# Designing a minibinder against hydrogenase maturation factor HypA

Target, HypA: MHELSIAKSLIELACGEAEKVDRAVEAVHIKVGAMSGVVPETLVYAYEFVSQGTILEGSRLIIEDVPVTIFCQPCGKLQELSGIQSFACPECGAVSSDLRAGRELEITALEVACAAGDRG

Starting binder: NNKILNKEEFIRRLRKIEKKANRELPDDKDLREKFKLFIDLLYERDLSAKEVKETAEKFFRYLKKLVKDDEKIFRIVEKIEKEVFEAFRRSLQ

Co-folded model of the target and the binder:
């Protein structure tokens, strides 16, 4: 799945949620795992393009990068990896296929504008 | 807001650019599909001339970021970008 399709899906979901509130959306917060197949920087550019002409136009996409976490059997604990090129434990070098984090691709929050309460 | 975009003319010009571009663009990174989606979004949405121009600017910023490490593809994208903005200018009334 390429990042334009992901951005389109995110915007459709976020627009659906934004229609439930009578407030402008200032930002959309998402989690993107390192194994999601999505480059966060490219996704931001895709979002800016695809949001034009929608109720999300001008909003920011805020991405939390989630690194890969494996369970290392020899060390007996969770180990956070710095990349996706190797699933070797950074302490002992044992390779693990037991992924516990890093595949996320989900909306976690919408930031909305404050109510214009001084309008009465 | 003195400028009016002939949107039907602009889309028609974009479809011609797309056909030409598809002969030059490789199929990696889905560049042909991305250009088609760009044209489809412009067609589907009710955008002012200013918003059409801004959408095109953001689209080409996105494409150039995507292909920045491939000099040959980057130059093809730059050529397409110039053709799109010339088509935009020609479609203003």
């Amino acid at each position: 799945m390429h990042e334009l399709s992901i951005a389109k899906s995110l915007i459709e979901l976020a627009c659906g949620e934004a229609e439930k509130v009578d407030r402008a959306v200032e930002a959309v917060h998402i989690k993107v795992g390192a194994m999601s197949g999505v480059v966060p920087e490219t996704l931001v550019y895709a979002y800016e393009f695809v949001s034009q002409g929608t109720i999300l136009e001008g909003s920011r996409l805020i991405i939390e990068d989630v690194p890969v976490t494996i369970f290392c059997q020899p060390c007996g604990k969770l180990q956070e990896l710095s990349g996706i090129q190797s699933f070797a434990c950074p302490e002992c070098g044992a390779v693990s296929s037991d992924l516990r984090a890093g595949r996320e691709l989900e909306i976690t929050a919408l930031e909305v504008a404050c109510a214009a309460g001084d309008r009465g | 807001n003195n400028k009016i975009l002939n949107k039907e003319e602009f889309i028609r010009r974009l479809r011609k650019i797309e056909k030409k571009a598809n002969r030059e663009l490789p199929d990696d990174k889905d560049l042909r599909e991305k250009f088609k989606l760009f044209i489809d979004l412009l067609y589907e949405r009710d955008l002012s001339a200013k918003e059409v121009k801004e959408t095109a600017e953001k689209f080409f910023r996105y494409l150039k970021k995507l292909v920045k490490d491939d000099e040959k593809i980057f130059r093809i994208v730059e050529k397409i970008e110039k053709e799109v903005f010339e088509a935009f200018r020609r479609s203003l009334q």

All structures and binding effects described here, however plausible, are computed predictions rather than measurements.

## Step 1: Leu47Val

The binder's Leu47, in a loop, grazes target Gly53. Replacing it with valine makes predicted binding far worse. The variant cannot be placed reliably on the target, so no contacts explain the loss. The starting design remains the incumbent, the best design so far and the basis for the next step.

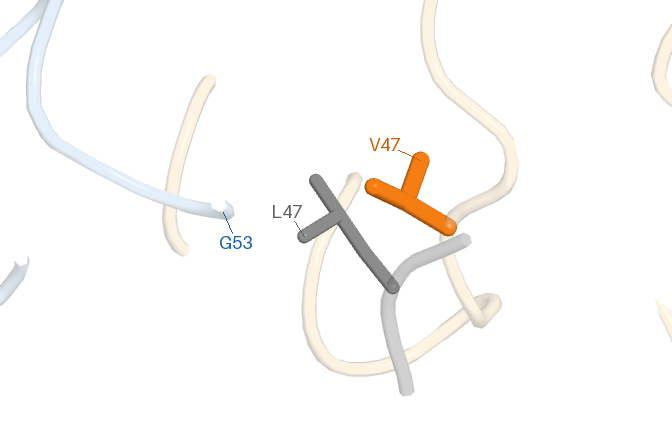
Leu47Val beside target Gly53, with the old side chain gray, the new one orange and the target blue. Each close-up shows one of several predicted models, with close polar atoms joined by dashes; the text counts only contacts that most of the models share.

## Step 2: Glu51Gln

Glu51, on binder helix 3, lies near another negative charge, target Glu57. Of the incumbent and the Glu51Gln variant, the better predicted binder is the variant. Gln51 hydrogen-bonds to Glu57, and binder Lys34 gains a salt bridge with target Glu3. The neutral amide probably helps by turning a repulsion into an attraction. Gln51 is carried forward.

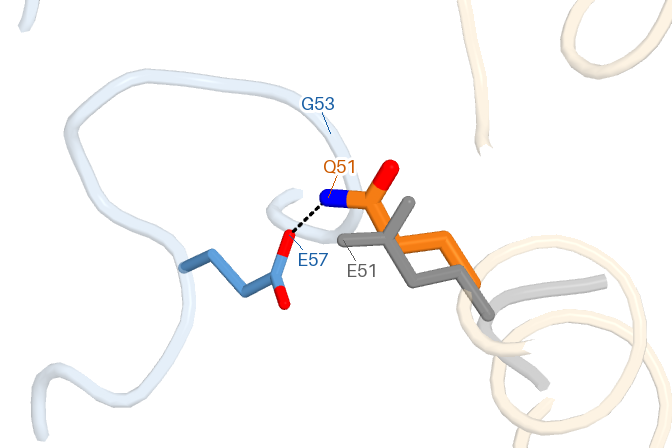
Glu51Gln with target Gly53 and Glu57.

## Step 3: Glu33Asp

Glu33, on binder helix 2, has no lasting contact with the target. Comparing Glu33Asp with the incumbent, the predicted advantage goes to the variant. Asp33 rests against target Met1, while binder Lys58 and Tyr62 pick up contacts with target Glu48 and Thr42, respectively. The charge is unchanged, so the shorter side chain may simply fit better. This variant becomes the incumbent.

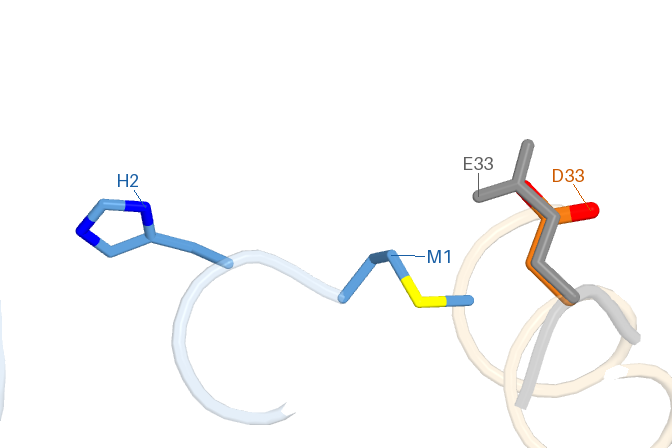
Glu33Asp with target Met1 and His2.

## Step 4: Leu41Trp and Arg45Tyr

Leu41, on binder helix 2, lies against target Phe49, and the binder's loop residue Arg45 hydrogen-bonds to the backbone of target Val50 and Gln52. After Leu41Trp and Arg45Tyr, the modelled interface is far less stable. No dependable bound arrangement emerges. Crowding by the rings or loss of arginine's hydrogen bonds could be responsible, but the two replacements cannot be separated. Neither is kept.

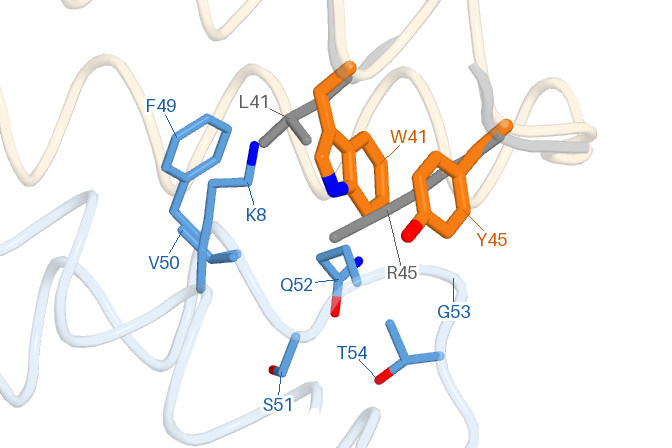
Leu41Trp and Arg45Tyr laid onto the earlier design's pose, with target Lys8 and Phe49 through Thr54.

## Step 5: Phe59Met

Phe59, on binder helix 3, touches target Phe49. The predicted consequence of Phe59Met is much poorer binding. The variant's position on the target is uncertain, but a flexible methionine is probably a poor substitute for a flat ring beside another aromatic. The incumbent stands.

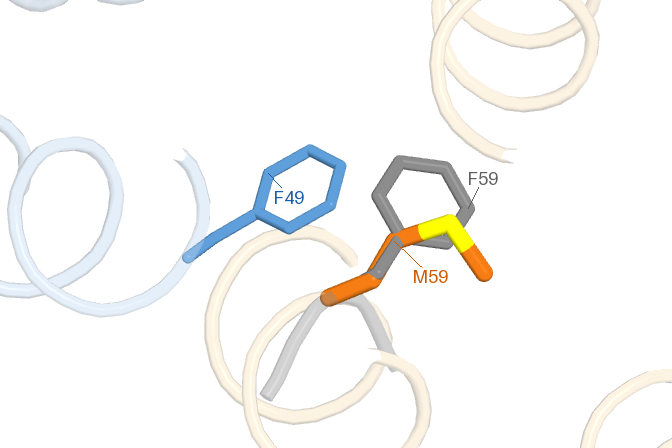
Phe59Met beside target Phe49.

## Step 6: Lys34Ser

Lys34, on binder helix 2, leans on target Leu4. Between the incumbent and the Lys34Ser variant, neither is clearly the better predicted binder. Ser34 only brushes Leu4, binder Leu37 trades target Phe49 for Lys8, and binder Tyr62 loses its hydrogen bond and packing with target Glu3. The interface seems able to absorb these shifts. Lys34 stays.

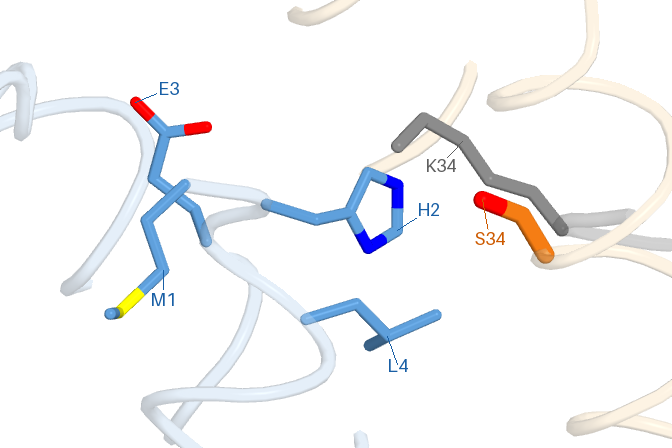
Lys34Ser with target Met1, His2, Glu3 and Leu4.

## Step 7: Leu47Val and Phe59Trp

Binder Leu47 now skims target Gln52 and Gly53, while binder Phe59 meets target Phe49. With Leu47Val and Phe59Trp together, the predicted advantage goes to the incumbent by a wide margin. No reliable complex is obtained. Tryptophan may be too large here, but Leu47Val alone gives a large loss in step 1, so the blame cannot be assigned. Both are dropped.

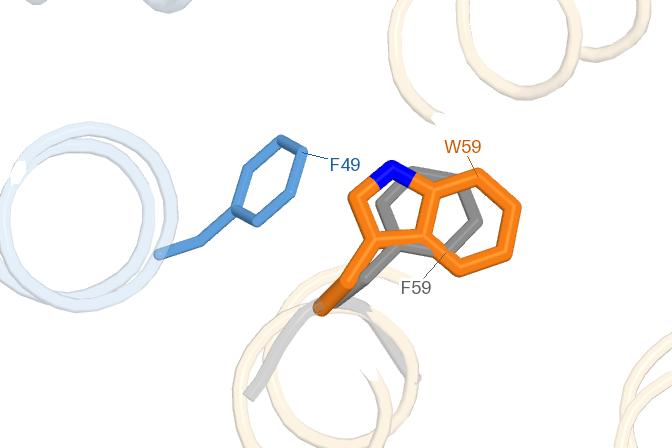
Phe59Trp laid onto the earlier design's pose, beside target Phe49.

## Step 8: Leu37Phe

Leu37, on binder helix 2, contacts target Leu4 and Phe49. After Leu37Phe, the interface is predicted to be more stable. Phe37 keeps both partners and also reaches target Met1, Lys8 and Val50, while binder Glu44 gains a salt bridge with that lysine. The larger ring probably covers this mostly nonpolar patch more completely. Phe37 joins the incumbent.

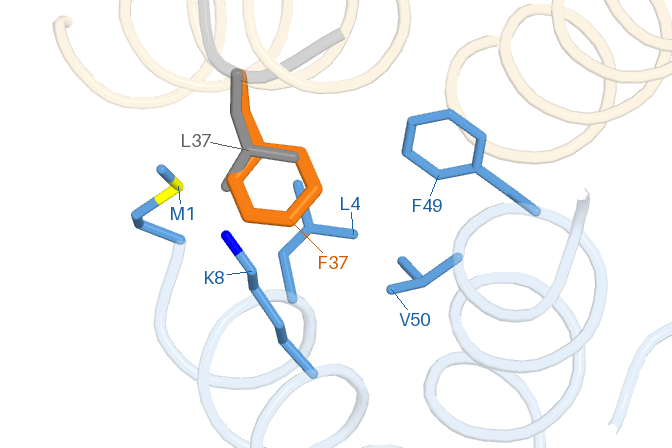
Leu37Phe among target Met1, Leu4, Lys8, Phe49 and Val50.

## Step 9: Arg45Gln and Glu54Asp

Binder Arg45 hydrogen-bonds to the backbone of target Val50 and Gln52. Glu54, on binder helix 3, hydrogen-bonds to that same glutamine and sits near the like-charged target Glu57. When Arg45Gln and Glu54Asp are combined, predicted binding worsens.

Gln45 keeps only the backbone bond to Gln52, which Asp54 hardly reaches. Binder Glu44 loses its salt bridge with target Lys8, and binder Lys58 its hydrogen bond to target Gln52. Shorter side chains plausibly thin out this polar network, though either replacement could be the cause. The incumbent is unchanged.

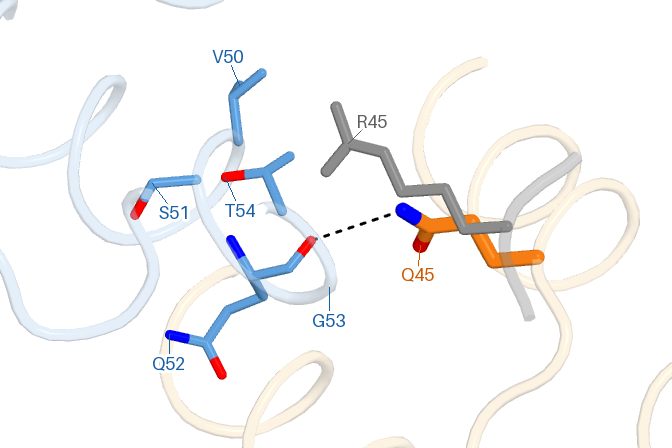
Arg45Gln with target Val50 through Thr54.

## Step 10: Asp33Glu and Lys34Ser

Binder Asp33 touches target Met1, and binder Lys34 forms a salt bridge with target Glu3 while resting on target Leu4. Of the incumbent and the variant with Asp33Glu and Lys34Ser, neither is predicted to bind appreciably better.

Glu33 makes no persistent contact, and Ser34 just grazes Met1 and Leu4. Binder Glu44, Glu54 and Tyr62 lose polar links, although Tyr62 gains packing against target Thr42. The contacts do not explain the tie, which suggests that the benefit of Asp33 depends on its surroundings. Asp33 and Lys34 remain.

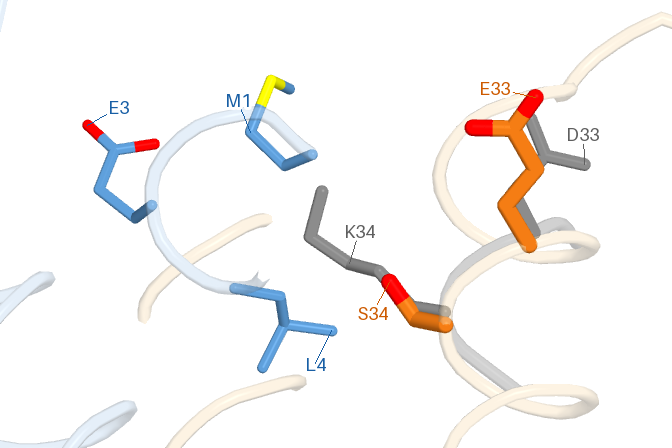
Asp33Glu and Lys34Ser with target Met1, Glu3 and Leu4.

## Step 11: Leu47Ser

In the binder's loop, Leu47 makes glancing contact with target Gln52 and Gly53. Setting Leu47Ser against the incumbent, the predicted advantage lies with the incumbent. Ser47 has no consistent partner, and binder Glu54 and Lys58 both lose hydrogen bonds to target Gln52. In this design, leucine may help position nearby residues in a way that a small polar side chain cannot. Leu47 is retained.

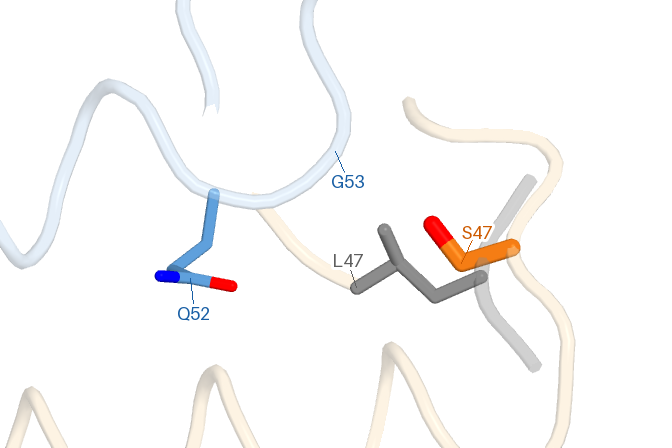
Leu47Ser with target Gln52 and Gly53.

## Step 12: Glu44Tyr

Glu44, on binder helix 2, forms a salt bridge with target Lys8. After Glu44Tyr, the modelled interface is about as stable as before. Tyr44 finds no regular contact, and binder Glu54 loses its hydrogen bond to target Gln52. The salt bridge apparently contributes little, as is common when water competes for the charges. The incumbent keeps Glu44.

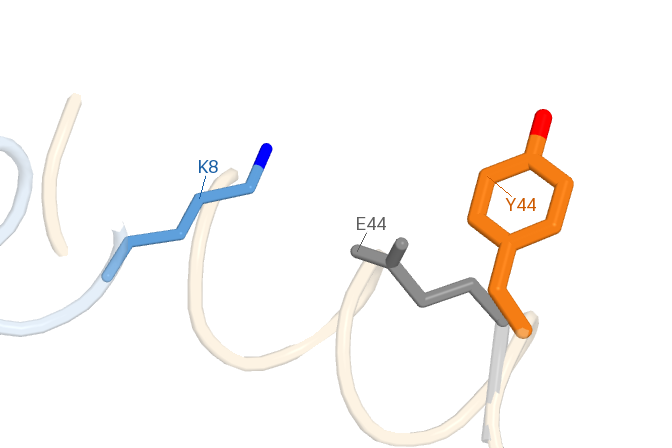
Glu44Tyr beside target Lys8.

## Step 13: Lys58Trp

Lys58, on binder helix 3, lies along target Glu48, Phe49 and Gln52 and hydrogen-bonds to the glutamine. With Lys58Trp, predicted binding worsens sharply. Trp58 retains the Glu48 and Gln52 interactions but leaves Phe49. Binder Arg61 and Tyr62 lose packing against target Tyr45 and Glu3, respectively, and binder Glu54 loses its hydrogen bond. The bulky, rigid ring may keep helix 3 from seating closely. Trp58 is discarded.

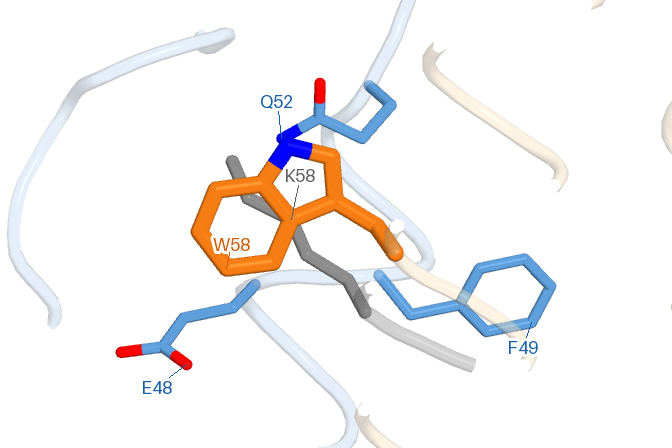
Lys58Trp with target Glu48, Phe49 and Gln52.

## Step 14: Leu41Tyr

Binder Leu41 makes a nonpolar contact with target Phe49. Of the incumbent and the Leu41Tyr variant, the incumbent is by far the better predicted binder.

Tyr41 touches target Phe49, Val50 and Gln52 and hydrogen-bonds to the backbone of the latter two. However, binder Arg45 loses its bond to Val50, and binder Phe37 and Glu44 lose their interactions with target Lys8. Tyrosine seems to gain contacts at its neighbors' expense, consistent with the crowding suspected in step 4. Leu41 stays.

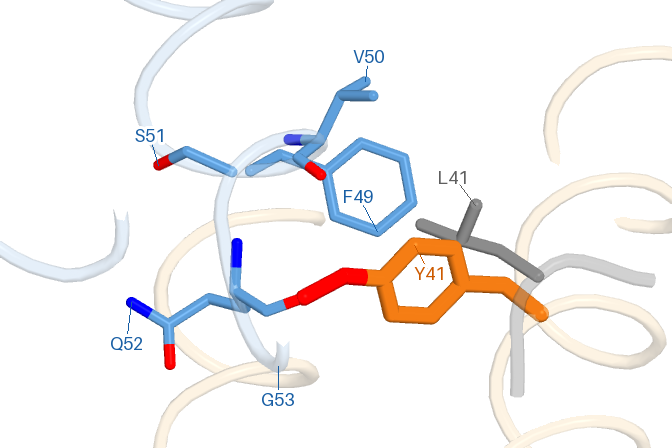
Leu41Tyr with target Phe49 through Gly53.

## Step 15: Glu54Arg and Lys65Phe

On binder helix 3, Glu54 hydrogen-bonds to target Gln52 near target Glu57, while Lys65 touches target Tyr45 and Glu41, forming a salt bridge with the latter. For Glu54Arg with Lys65Phe versus the incumbent, the predicted advantage goes to the variant.

Arg54 forms a salt bridge with Glu57. Phe65 gives up lysine's salt bridge but spreads across target Glu41, Thr42 and Tyr45, and binder Lys58 loses its hydrogen bond to Gln52. Complementary charge, broader packing or both could account for the gain. The pair is carried forward.

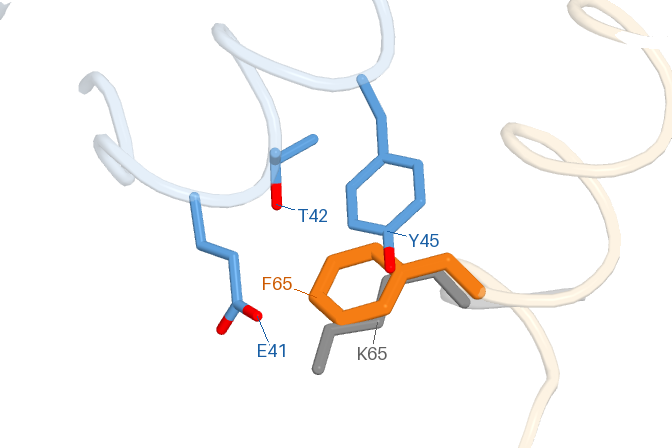
Lys65Phe with target Glu41, Thr42 and Tyr45.

## Step 16: Leu47Val

Binder Leu47 now sits against target Gly53. After Leu47Val, the interface is predicted to be about as stable as before. Val47 preserves that contact. The contrast with step 1 suggests that an interface improved elsewhere can tolerate a replacement that the starting design cannot. The incumbent keeps leucine.

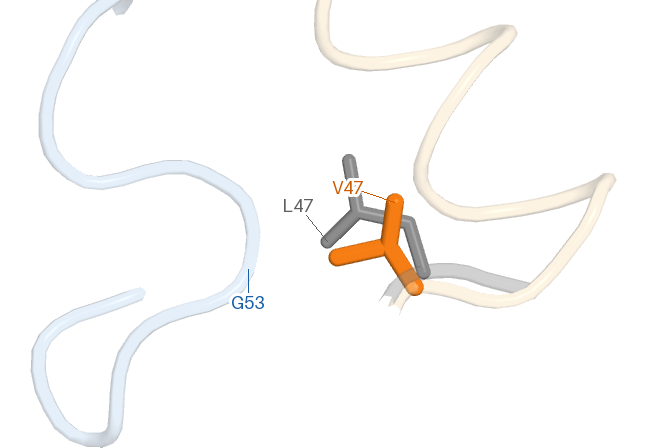
Leu47Val beside target Gly53.

## The resulting design

Best design overall: NNKILNKEEFIRRLRKIEKKANRELPDDKDLRDKFKFFIDLLYERDLSAKQVKRTAEKFFRYLKFLVKDDEKIFRIVEKIEKEVFEAFRRSLQ

It carries Glu33Asp, Leu37Phe, Glu51Gln, Glu54Arg and Lys65Phe. Its interface is modelled with confidence, and it is predicted to bind far better than the starting design.

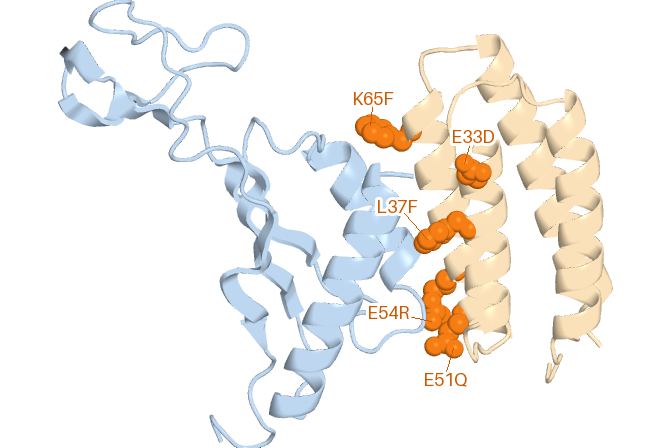
The whole final complex, with the target pale blue, the binder pale orange and side chains that differ from the start as orange spheres.

## What HypA wants from a binder

The predictions favor a closely fitted nonpolar cluster around target Phe49, built from binder Phe37, Phe38, Leu41, Thr55, Phe59 and the stalk of Lys58. Size matters position by position. Phenylalanine is preferred over leucine at 37 and over methionine at 59, whereas tyrosine at 41 and tryptophan at 58 are best avoided.

Near target Glu57, the predictions favor removing negative charge: binder Gln51 offers a hydrogen bond and Arg54 a salt bridge. Around target Tyr45, the binder presents Arg61, which pairs with target Glu48, and the aromatic Tyr62 and Phe65. Arg54 and Phe65 are supported only as a pair, and binder positions 38, 55, 61 and 62 are never varied. Binder Arg45, which reaches the target backbone, appears worth keeping, although it is only replaced alongside another residue.

Binder positions 34 and 44 tolerate the replacements tried, and the preference for aspartate at 33 seems to depend on context. Leucine is the safest choice at binder position 47, where serine weakens predicted binding and valine is tolerated only in the improved design.